Designing an antibody Fv against an Actinoplanes anti-sigma factor antagonist

The target was an anti-sigma factor antagonist from Actinoplanes, possibly a single domain of it.

Target sequence: MDQTALIDVELDRGHLPAALVVRISGELDFGTTPKVLSVIEGEPPAGSSMIVDLSEVGFCDSSALGVLILVQQATETVGGRTFLAGAQRQVSSALRVTSLDQLFVMCADVDAALHEIRTA

Starting Fv, numbered sequentially along each chain: VH: QVHLVQSGSELKKPGASVKVSCKASGYTSTIYNMKWVRQAPGQGLEWMGWINIEFNVPAYAQGFTGRFVFSLDTSVDTAFLEISSLKTEDTGIYYCATRVYDEGKAYDDYDDNLEVWGRGTLVTVSS VL: QSVLTQPPSASGTPGQSVNISCSGSSSNIGDNDIYWYQQLPGTAPKLLIYRDDERESGVPDRFSGSKSDTSASLAISGLRSEDEADYYCATYGSGRQGWLFGGGTKLTVL

Co-folded model of the target and the binder:
């Protein structure tokens, strides 16, 4: 129930019609993932890709990885791709160790992901 | 502390199917994926792909996205490789492998690799 | 497509040193960690070196790894007959197909 003031989640729809940016800051873990799920409920719209900005996320656990998988599955269902932007070392290691990094397009930042979507 | 025990050799005809098992024993909470590697007779090691254990999500290398299926039975700590519509060029040794992590430290700076290997399962496909 | 190139064979006499090379590009070697595996005849591969130059537990210090931007090397000093094996370099590259293995080098100890 405590959303924990330690995480912020923001949707940004202003970049491209076919892209939804989810900006996350703080630690992404068992206690904070419910807030992410609440914010992204019903997203993304048909034909849209999802860009998850992880540049301000220093830690993720298995609950966090589960949320990223749900995002990927929802995005794939509507014909889009899921981009992970700015993943730091711990987050990148978690994805690699669990073999989940192959589900996503790993990008240096949101602008790189937007370029990839524009040129597809 | 983690050991991978693979099923025994298989002799099959073209067109048949085979299911290779890889049972993990020991501290299985310390592994997060199961990797599969093929070695044809007299050849080098070939990456086939891997399966995430917690979420049961496979990922296949290019060339292994069709007749090859990775699966899990977590109730018995066993990973499986199933090959359908066998061809003679499928003949080879199939290894499972994984990395063992300290509990709670899988997401530290430690990288992934193929630290622990099964002894391999020879699959021979011959008419 | 990405390729790690190893010489198909190498040889030495007991007590000598040998280097086994692994050539590639900056995108698969310079940008990524390099791993070395030993495969003794009739056995499964065994991890020797991880993260370019770190020895796995139980590996003698006569095995050492190094790399540059486009190549890596496994050095074996004080060769012994039990070192006769196939040696594979490997990397996990970005962009991704997972693990990439070199073609292997058969080391003969004469």
């Amino acid at each position: 129930m405590d959303q924990t003031a330690l995480i912020d989640v923001e949707l940004d729809r202003g970049h491209l019609p076919a892209a939804l940016v989810v900006r996350i800051s703080g630690e992404l873990d068992f206690g904070t993932t419910p807030k992410v799920l609440s914010v992204i409920e019903g997203e993304p719209p048909a034909g849209s890709s999802m860009i998850v900005d992880l540049s301000e996320v220093g830690f993720c656990d298995s609950s966090a990885l589960g949320v990223l998988i749900l995002v990927q599955q929802a995005t794939e269902t509507v014909g889009g791709r899921t981009f992970l932007a700015g993943a730091q070392r711990q987050v990148s290691s978690a994805l690699r160790v669990t073999s989940l990094d192959q589900l996503f397009v790993m990008c240096a930042d949101v602008d790189a992901a937007l370029h990839e979507i524009r040129t597809a | 502390q983690v050991h991978l025990v693979q099923s025994g050799s298989e002799l099959k005809k073209p067109g048949a199917s085979v299911k290779v098992s890889c049972k993990a024993s020991g501290y299985t909470s310390t592994i997060y994926n199961m990797k599969w590697v093929r070695q044809a007779p007299g050849q080098g090691l070939e990456w086939m792909g891997w399966i995430n254990i917690e979420f049961n999500v496979p990922a296949y290398a290019q060339g292994f996205t069709g007749r090859f299926v990775f699966s899990l039975d977590t109730s018995v700590d066993t990973a499986f490789l199933e090959i359908s519509s066998l061809k003679t060029e499928d003949t080879g040794i199939y290894y499972c492998a994984t990395r063992v992590y300290d509990e709670g430290k899988a997401y530290d700076d430690y990288d992934d690799n193929l630290e622990v290997w099964g002894r391999g399962t020879l699959v021979t496909v011959s008419s | 497509q990405s390729v790690l190139t190893q010489p198909p064979s190498a040889s030495g006499t007991p007590g000598q040193s040998v280097n086994i090379s692994c050539s590639g590009s900056s995108s698969n070697i310079g940008d990524n960690d390099i791993y070395w595996y030993q495969q003794l005849p009739g056995t499964a591969p065994k991890l020797l070196i991880y993260r370019d130059d770190e020895r796995e537990s139980g590996v003698p210090d006569r095995f050492s790894g190094s790399k540059s931007d486009t190549s890596a090397s496994l050095a074996i000093s004080g060769l012994r007959s039990e070192d006769e094996a196939d040696y594979y370099c490997a990397t996990y590259g970005s962009g991704r197909q997972g693990w990439l293995f070199g073609g292997g080098t058969k080391l003969t100890v004469l």

None of these binders was made or assayed, so all structures and effects on binding are computed predictions.

Round 1. The light-chain swap Y92G was predicted to be deleterious. In the starting design, light-chain Tyr92 in CDR-L3 lay against the target's Arg96 and Asp101 and formed a hydrogen bond with the latter. With glycine there, the complex could not be modelled reliably. Removing the side chain probably cost both the packing surface and the polar contact, and may also have loosened the loop. The starting design remained the running best.

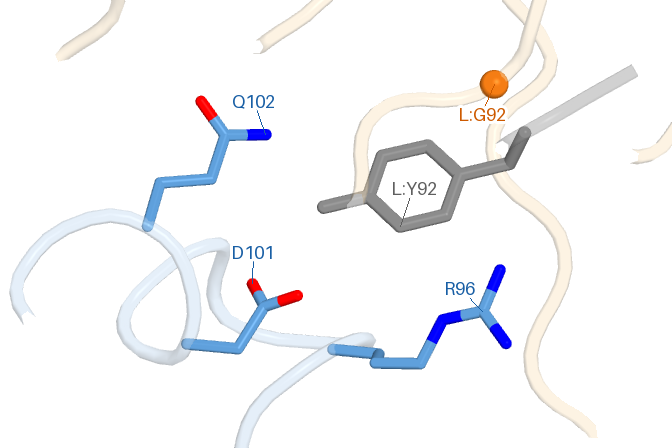
Light-chain Y92G near the target's Arg96, Asp101 and Gln102, with the old side chain in gray, the new one in orange and target residues in blue. Dashes in these pictures mark polar contacts in a single prediction; some don't hold up in repeat predictions, and the text doesn't count them.

Round 2. Heavy-chain N33S+A106P and light-chain Y92R, made together, were predicted to be beneficial. In CDR-H1, Asn33 had hydrogen-bonded to the backbone of the target's Val97 and rested against Ser99, whereas the shorter Ser33 hydrogen-bonded to Ser99. In CDR-H3, Ala106 had only grazed the target's Val97, and Pro106 made no lasting contact. Light-chain Arg92 replaced the tyrosine's hydrogen bond to the target's Asp101 with a salt bridge and packed against Arg96 and Gln102, although this put two positive charges close together. Elsewhere, heavy-chain Tyr107 gained contact with the target's Val97, and light-chain Tyr35 lost its hydrogen bond to the target's Arg96. This round alone could not divide the credit among the swaps, and all three were carried forward.

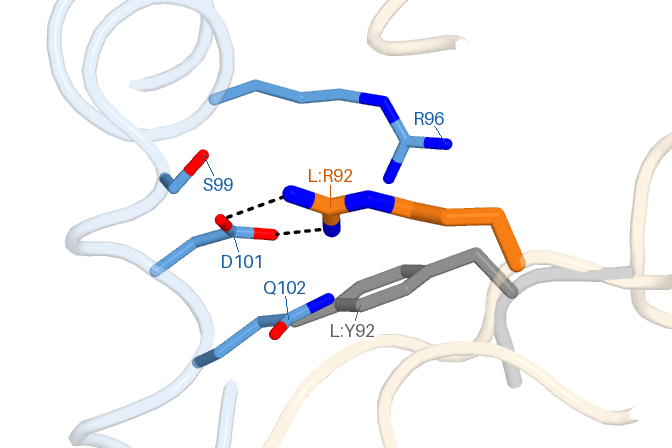
Light-chain Y92R near the target's Arg96, Ser99, Asp101 and Gln102, with the old binder laid onto the new pose.

Round 3. Heavy-chain V57F, in CDR-H2, had a deleterious predicted effect. Val57 had packed against the target's Ile69 and Leu103, two hydrophobic helix residues. Phenylalanine kept both contacts and also reached Gln73, so lost contacts did not explain the result. The ring may have been too bulky for a site that suited a compact side chain, and valine was retained.

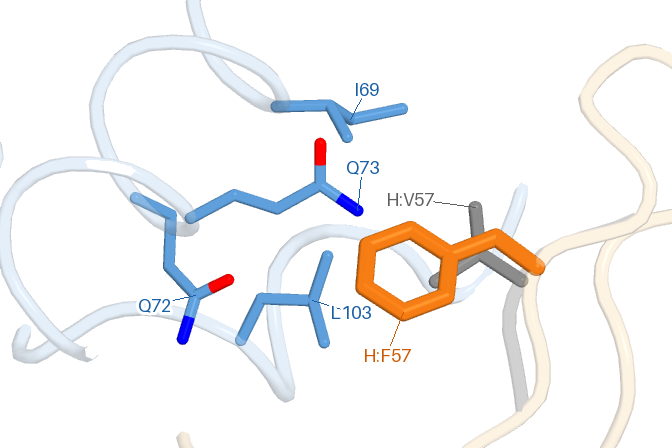
Heavy-chain V57F beside the target's Ile69, Gln72, Gln73 and Leu103.

Round 4. The prediction for heavy-chain Y101F was neutral. Tyr101 in CDR-H3 had leaned on the target's Val97, while phenylalanine, which lacks only the hydroxyl, made no consistent contact with the target. That contact therefore seemed to contribute little in this design. The running best was unchanged.

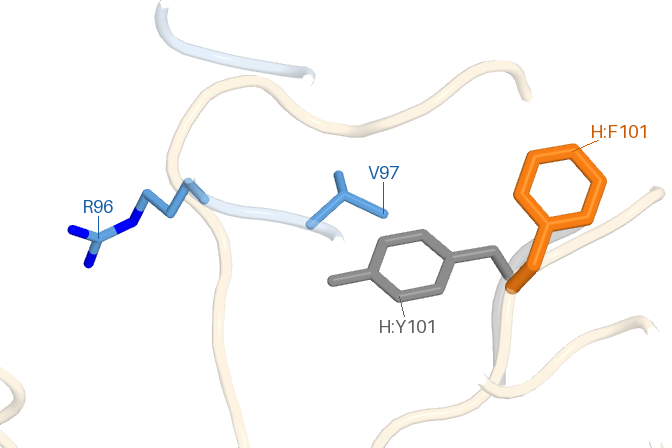
Heavy-chain Y101F near the target's Arg96 and Val97.

Round 5. Light-chain R92K was predicted to be deleterious. Lysine preserved the positive charge and still touched the target's Gln102, but it lost the salt bridge to Asp101 and the packing against Arg96. Heavy-chain Val57 and Tyr107 also lost contact with the target's Leu103 and Ala94, respectively. Charge alone appeared insufficient, perhaps because arginine's longer reach and flat guanidinium group were needed to engage the carboxylate. Arg92 was kept.

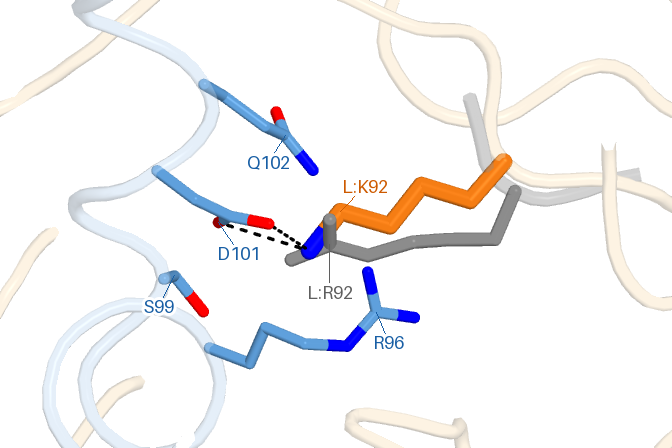
Light-chain R92K with the target's Arg96, Ser99, Asp101 and Gln102.

Round 6. Restoring the original residue with light-chain R92Y was also deleterious in the prediction. Tyrosine packed against the target's Arg96 and Gln102, as arginine had, and hydrogen-bonded to Asp101 and Gln102, but it could not form a salt bridge. Because the two heavy-chain swaps from round 2 were still present, this comparison isolated a predicted benefit of arginine over tyrosine. Pairing with the target's Asp101 apparently outweighed any repulsion from its Arg96, and the swap was not kept.

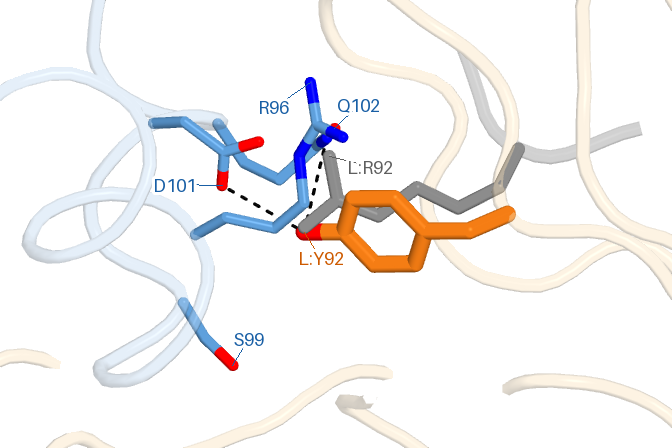
Light-chain R92Y with the target's Arg96, Ser99, Asp101 and Gln102.

Round 7. A strongly deleterious effect was predicted for heavy-chain N52L. Asn52 in CDR-H2 had hydrogen-bonded to the backbone of the target's Thr98 while resting against Leu100. The leucine variant gave no dependable model of the complex. Leucine is close to asparagine in size but cannot hydrogen-bond through its side chain, so it may have left a target backbone group without a partner. Asn52 stayed.

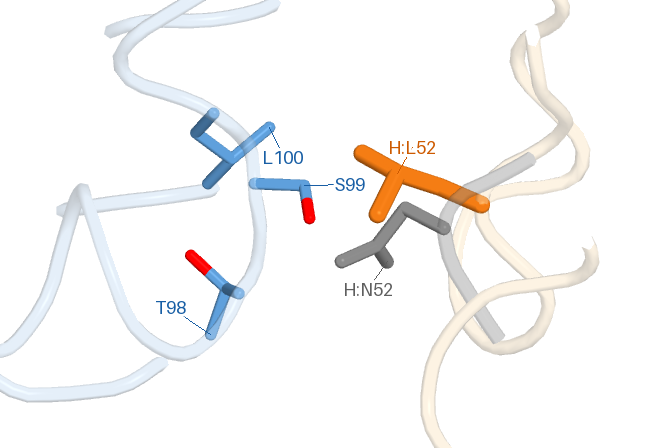
Heavy-chain N52L near the target's Thr98, Ser99 and Leu100.

Round 8. Light-chain R92Q was predicted to be strongly deleterious. Glutamine is polar, but it is shorter than arginine and uncharged, so it could not reproduce the salt bridge to the target's Asp101. No reliable binding arrangement emerged, leaving no new contacts to inspect. Taken together, the variants suggested that this position needed both bulk and a polar tip able to reach Asp101. Tyrosine met those needs in part, and arginine, which was retained, met them best.

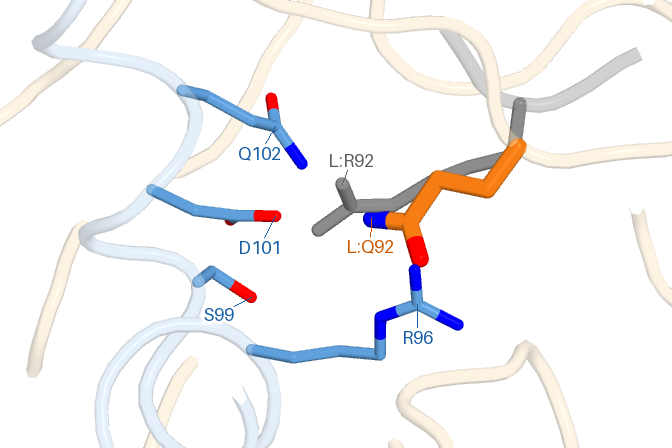
Light-chain R92Q near the target's Arg96, Ser99, Asp101 and Gln102.

Round 9. Heavy-chain D109Q, in CDR-H3, was predicted to be beneficial. Asp109 had formed a salt bridge with the target's Arg89 in the starting design, but in the running best it merely brushed Ser93 and Val97. Gln109 likewise only brushed Ser93. The gains lay elsewhere: heavy-chain Tyr101 hydrogen-bonded to the backbone of the target's Val97, and the backbone of light-chain Gly93 hydrogen-bonded to the target's Gln102. Removing an unpaired charge from this acidic loop may have helped it settle against the target. The variant became the running best.

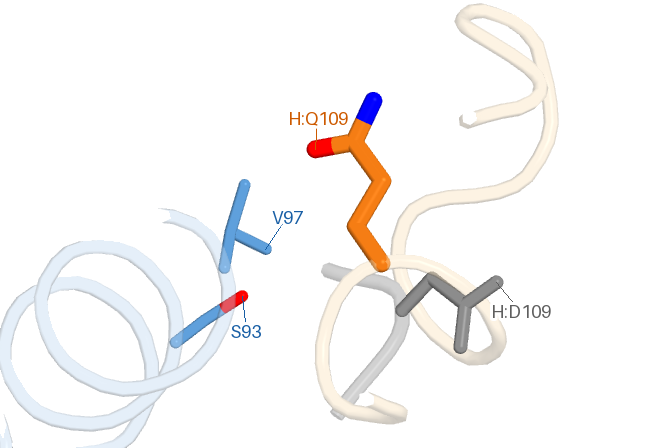
Heavy-chain D109Q beside the target's Ser93 and Val97.

Round 10. For light-chain G95L, in CDR-L3, the predicted effect was deleterious. Gly95 had formed a backbone-to-backbone hydrogen bond with the target's Asp101, and leucine instead packed against Val105. Heavy-chain Tyr107 and Asp108 gained contacts with the target's Ser93 and Arg89, respectively, and the backbone of light-chain Gly98 bonded to Gln102. However, heavy-chain Trp50 lost its own hydrogen bond to Gln102. Adding a side chain probably shifted the loop and disturbed the bonding around that target residue, and glycine was kept.

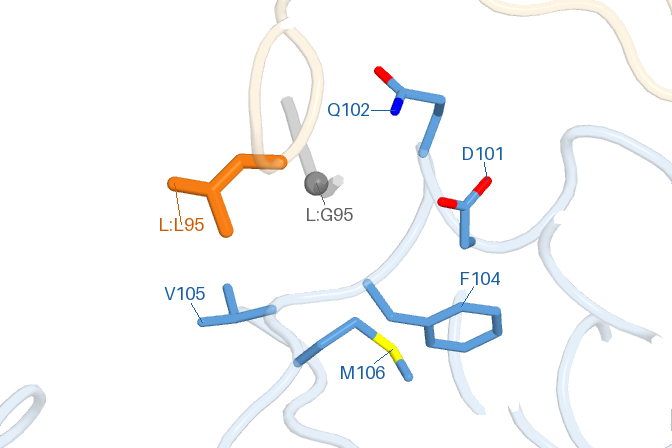
Light-chain G95L near the target's Asp101, Gln102, Phe104, Val105 and Met106.

Round 11. Heavy-chain N113F had a beneficial predicted effect. Neither asparagine nor phenylalanine at this CDR-H3 position made lasting contact with the target. Heavy-chain Tyr107 gained packing against the target's Ser93, while heavy-chain Tyr101 lost its hydrogen bond to the Val97 backbone. These contacts did not clearly account for the gain, although the aromatic ring may have supported the loop from within the antibody. The swap was carried forward.

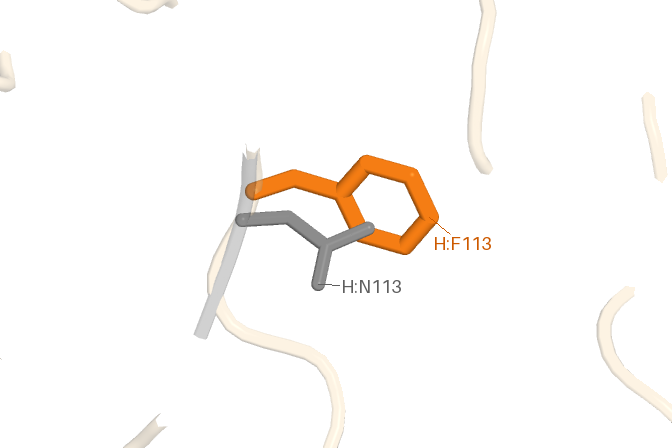
Heavy-chain N113F, with no target residue close enough to be drawn.

Round 12. Heavy-chain Y101F, repeated in the new running best, was again predicted to be neutral. This time phenylalanine preserved the tyrosine's packing against the target's Val97. Heavy-chain Tyr107 lost its backbone hydrogen bond to the target's Ser93 and its packing against Ser93 and Val97, with no evident net cost. Both rounds suggested that the hydroxyl of Tyr101 was dispensable, but removing it offered no advantage and tyrosine stayed.

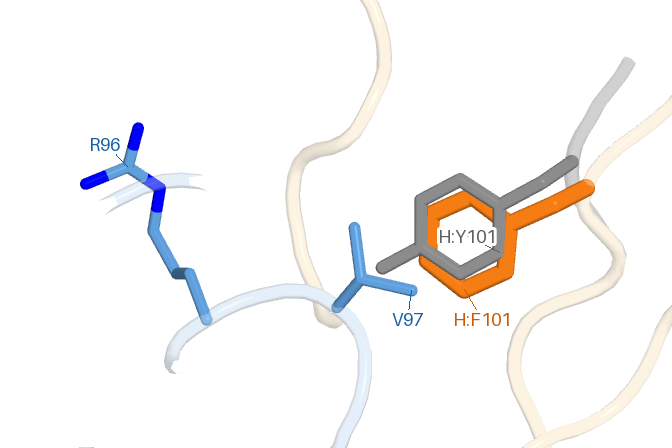
Heavy-chain Y101F beside the target's Arg96 and Val97.

Round 13. Heavy-chain Y32V was predicted to be highly deleterious. Tyr32 in CDR-H1 had covered the target's Val97 and Thr98, which the much smaller valine scarcely reached. In the heavy chain, Ser33 also lost its hydrogen bond to the target's Ser99, Tyr101 its packing against Val97, and Tyr107 its backbone hydrogen bond to Ser93. New contacts from heavy-chain Val57 to the target's Leu103, and from heavy-chain Asp111 and Asp112 to the target's Arg96, did not compensate. The ring seemed both to cover this helix end and to position its neighbors, and it was retained.

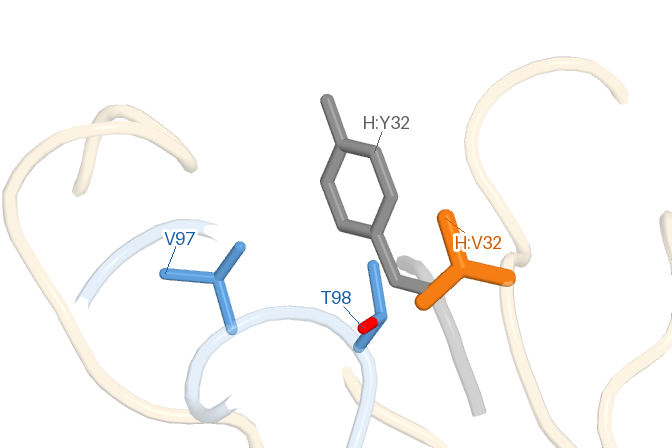
Heavy-chain Y32V beside the target's Val97 and Thr98.

Round 14. The combination of heavy-chain Y107F+Y110K+D112P, all in CDR-H3, was strongly deleterious in the prediction. Tyr107 had packed against the target's Ser93, Ala94 and Val97 and made a backbone hydrogen bond to Ser93, whereas Phe107 only skimmed Ser93. Tyr110 had also rested on Ser93, while Lys110 lay loosely near the target's Arg96 and Val97. Pro112 packed against the target's Arg96 but gave up the hydrogen bond from Asp112 to Ser99. Lost aromatic packing, a new positive charge near an arginine and a constrained backbone could each have contributed, so no single swap could be blamed. None was kept.

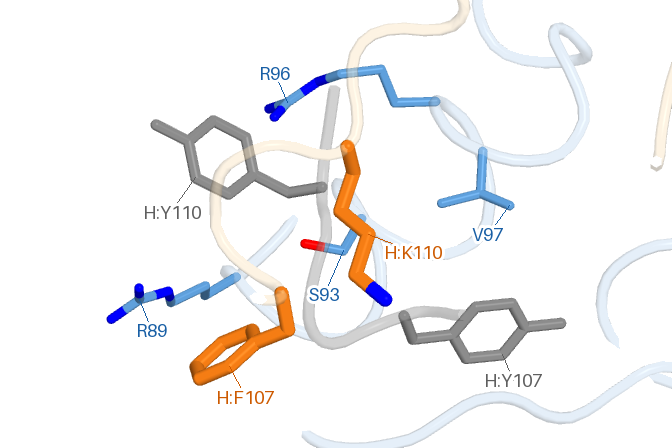
Heavy-chain Y107F+Y110K near the target's Arg89, Ser93, Arg96 and Val97, with the old binder laid onto the new pose.

Round 15. A large deleterious effect was predicted for light-chain G95K. In the running best, Gly95 made only glancing contact with the target's Gln102 and Phe104, and lysine made similarly faint contact with Val105 and Glu116. Heavy-chain Val57 gained packing against the target's Leu103, light-chain Arg96 against Phe104, and the backbone of light-chain Gly98 bonded to Gln102. As with leucine in round 10, heavy-chain Trp50 lost its hydrogen bond to Gln102. The same loss with two chemically different side chains suggested that glycine mattered for the shape it allowed the loop, and it was kept.

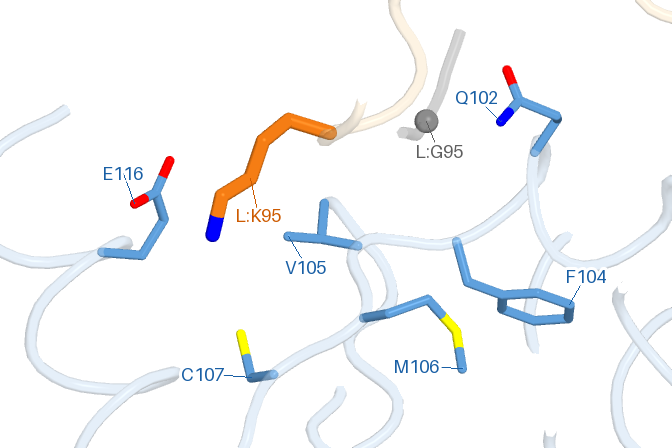
Light-chain G95K near the target's Gln102, Phe104, Val105, Met106, Cys107 and Glu116.

Round 16. Heavy-chain N52E was predicted to be strongly deleterious. Glutamate lay against the target's Thr98 and Leu100 but did not reproduce the asparagine's hydrogen bond to the Thr98 backbone. Heavy-chain Phe55 also lost contact with Leu100. A carboxylate cannot donate a hydrogen bond as an amide can, and the longer, charged side chain probably fitted poorly beside this hydrophobic patch. The running best was unchanged.

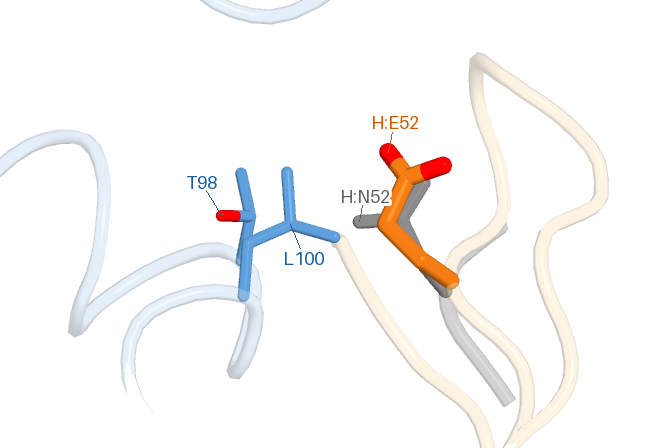
Heavy-chain N52E beside the target's Thr98 and Leu100.

Round 17. For heavy-chain N52I, the prediction was likewise strongly deleterious. As with leucine, the complex could not be modelled with confidence. Isoleucine might have suited the target's Leu100, but it offered no partner for the Thr98 backbone. Every replacement tried here lacked the asparagine's amide, which pointed to that hydrogen bond as an anchor. Asn52 was retained.

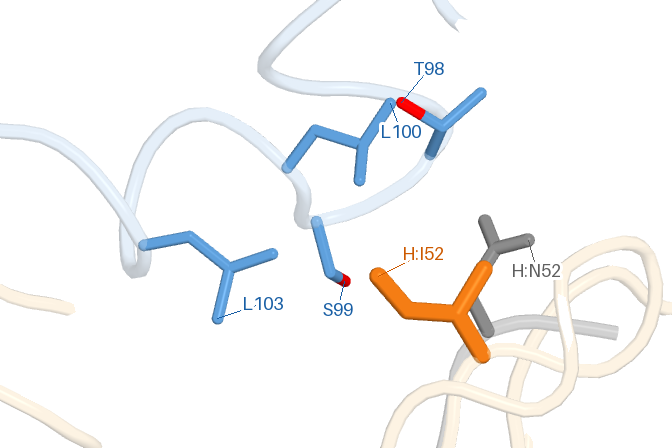
Heavy-chain N52I near the target's Thr98, Ser99, Leu100 and Leu103.

The best design overall came from round 11 and carried heavy-chain N33S+A106P+D109Q+N113F and light-chain Y92R. It was predicted to bind far better than the starting Fv, and its interface was modelled with confidence.

Final sequence: VH: QVHLVQSGSELKKPGASVKVSCKASGYTSTIYSMKWVRQAPGQGLEWMGWINIEFNVPAYAQGFTGRFVFSLDTSVDTAFLEISSLKTEDTGIYYCATRVYDEGKPYDQYDDFLEVWGRGTLVTVSS VL: QSVLTQPPSASGTPGQSVNISCSGSSSNIGDNDIYWYQQLPGTAPKLLIYRDDERESGVPDRFSGSKSDTSASLAISGLRSEDEADYYCATRGSGRQGWLFGGGTKLTVL

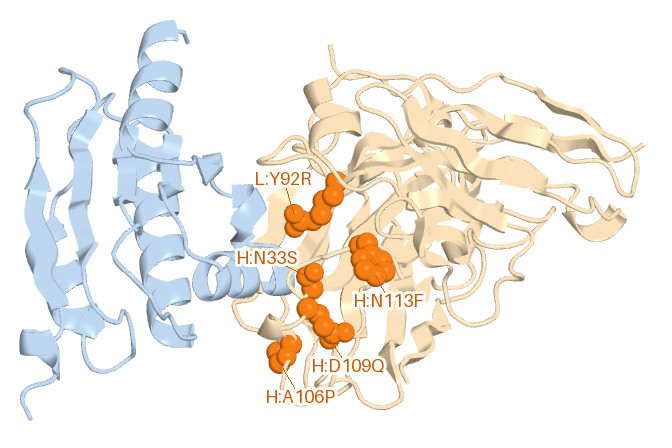
The whole final complex, with the target in pale blue, the binder in pale orange and the side chains that differ from the start as orange spheres.

The predictions favored a binder centered on the target's stretch from Ser93 to Leu103. The clearest preferences were an aromatic ring at heavy-chain position 32 over the target's Val97 and Thr98, asparagine at heavy-chain position 52 for the Thr98 backbone, and arginine at light-chain position 92 for Asp101. Glycine at light-chain position 95 appeared to preserve the hydrogen bond between heavy-chain Trp50 and the target's Gln102, and a compact valine suited heavy-chain position 57 beside the target's Ile69.

Other contacts in the final model were not tested individually. Heavy-chain Phe55 covered the target's Ser62, Leu65, Gly66, Ile69 and Leu100, and heavy-chain Tyr107 and Tyr110 lay against the helix around Ser93. Heavy-chain Ser33 and Asp112 hydrogen-bonded to the target's Ser99, heavy-chain Glu54 bonded to Ser62, and light-chain Arg96 formed a salt bridge with Glu76.

Within heavy-chain CDR-H3, the predictions favored glutamine at position 109 and phenylalanine at 113, probably for indirect reasons, and accepted either tyrosine or phenylalanine at 101. They disfavored shrinking heavy-chain Tyr32, enlarging heavy-chain Val57, making heavy-chain Asn52 hydrophobic or acidic, and changing heavy-chain Tyr107, Tyr110 and Asp112 together as in round 14. In the light chain, they argued against adding a large side chain at position 95 or giving up the arginine at 92, even for lysine.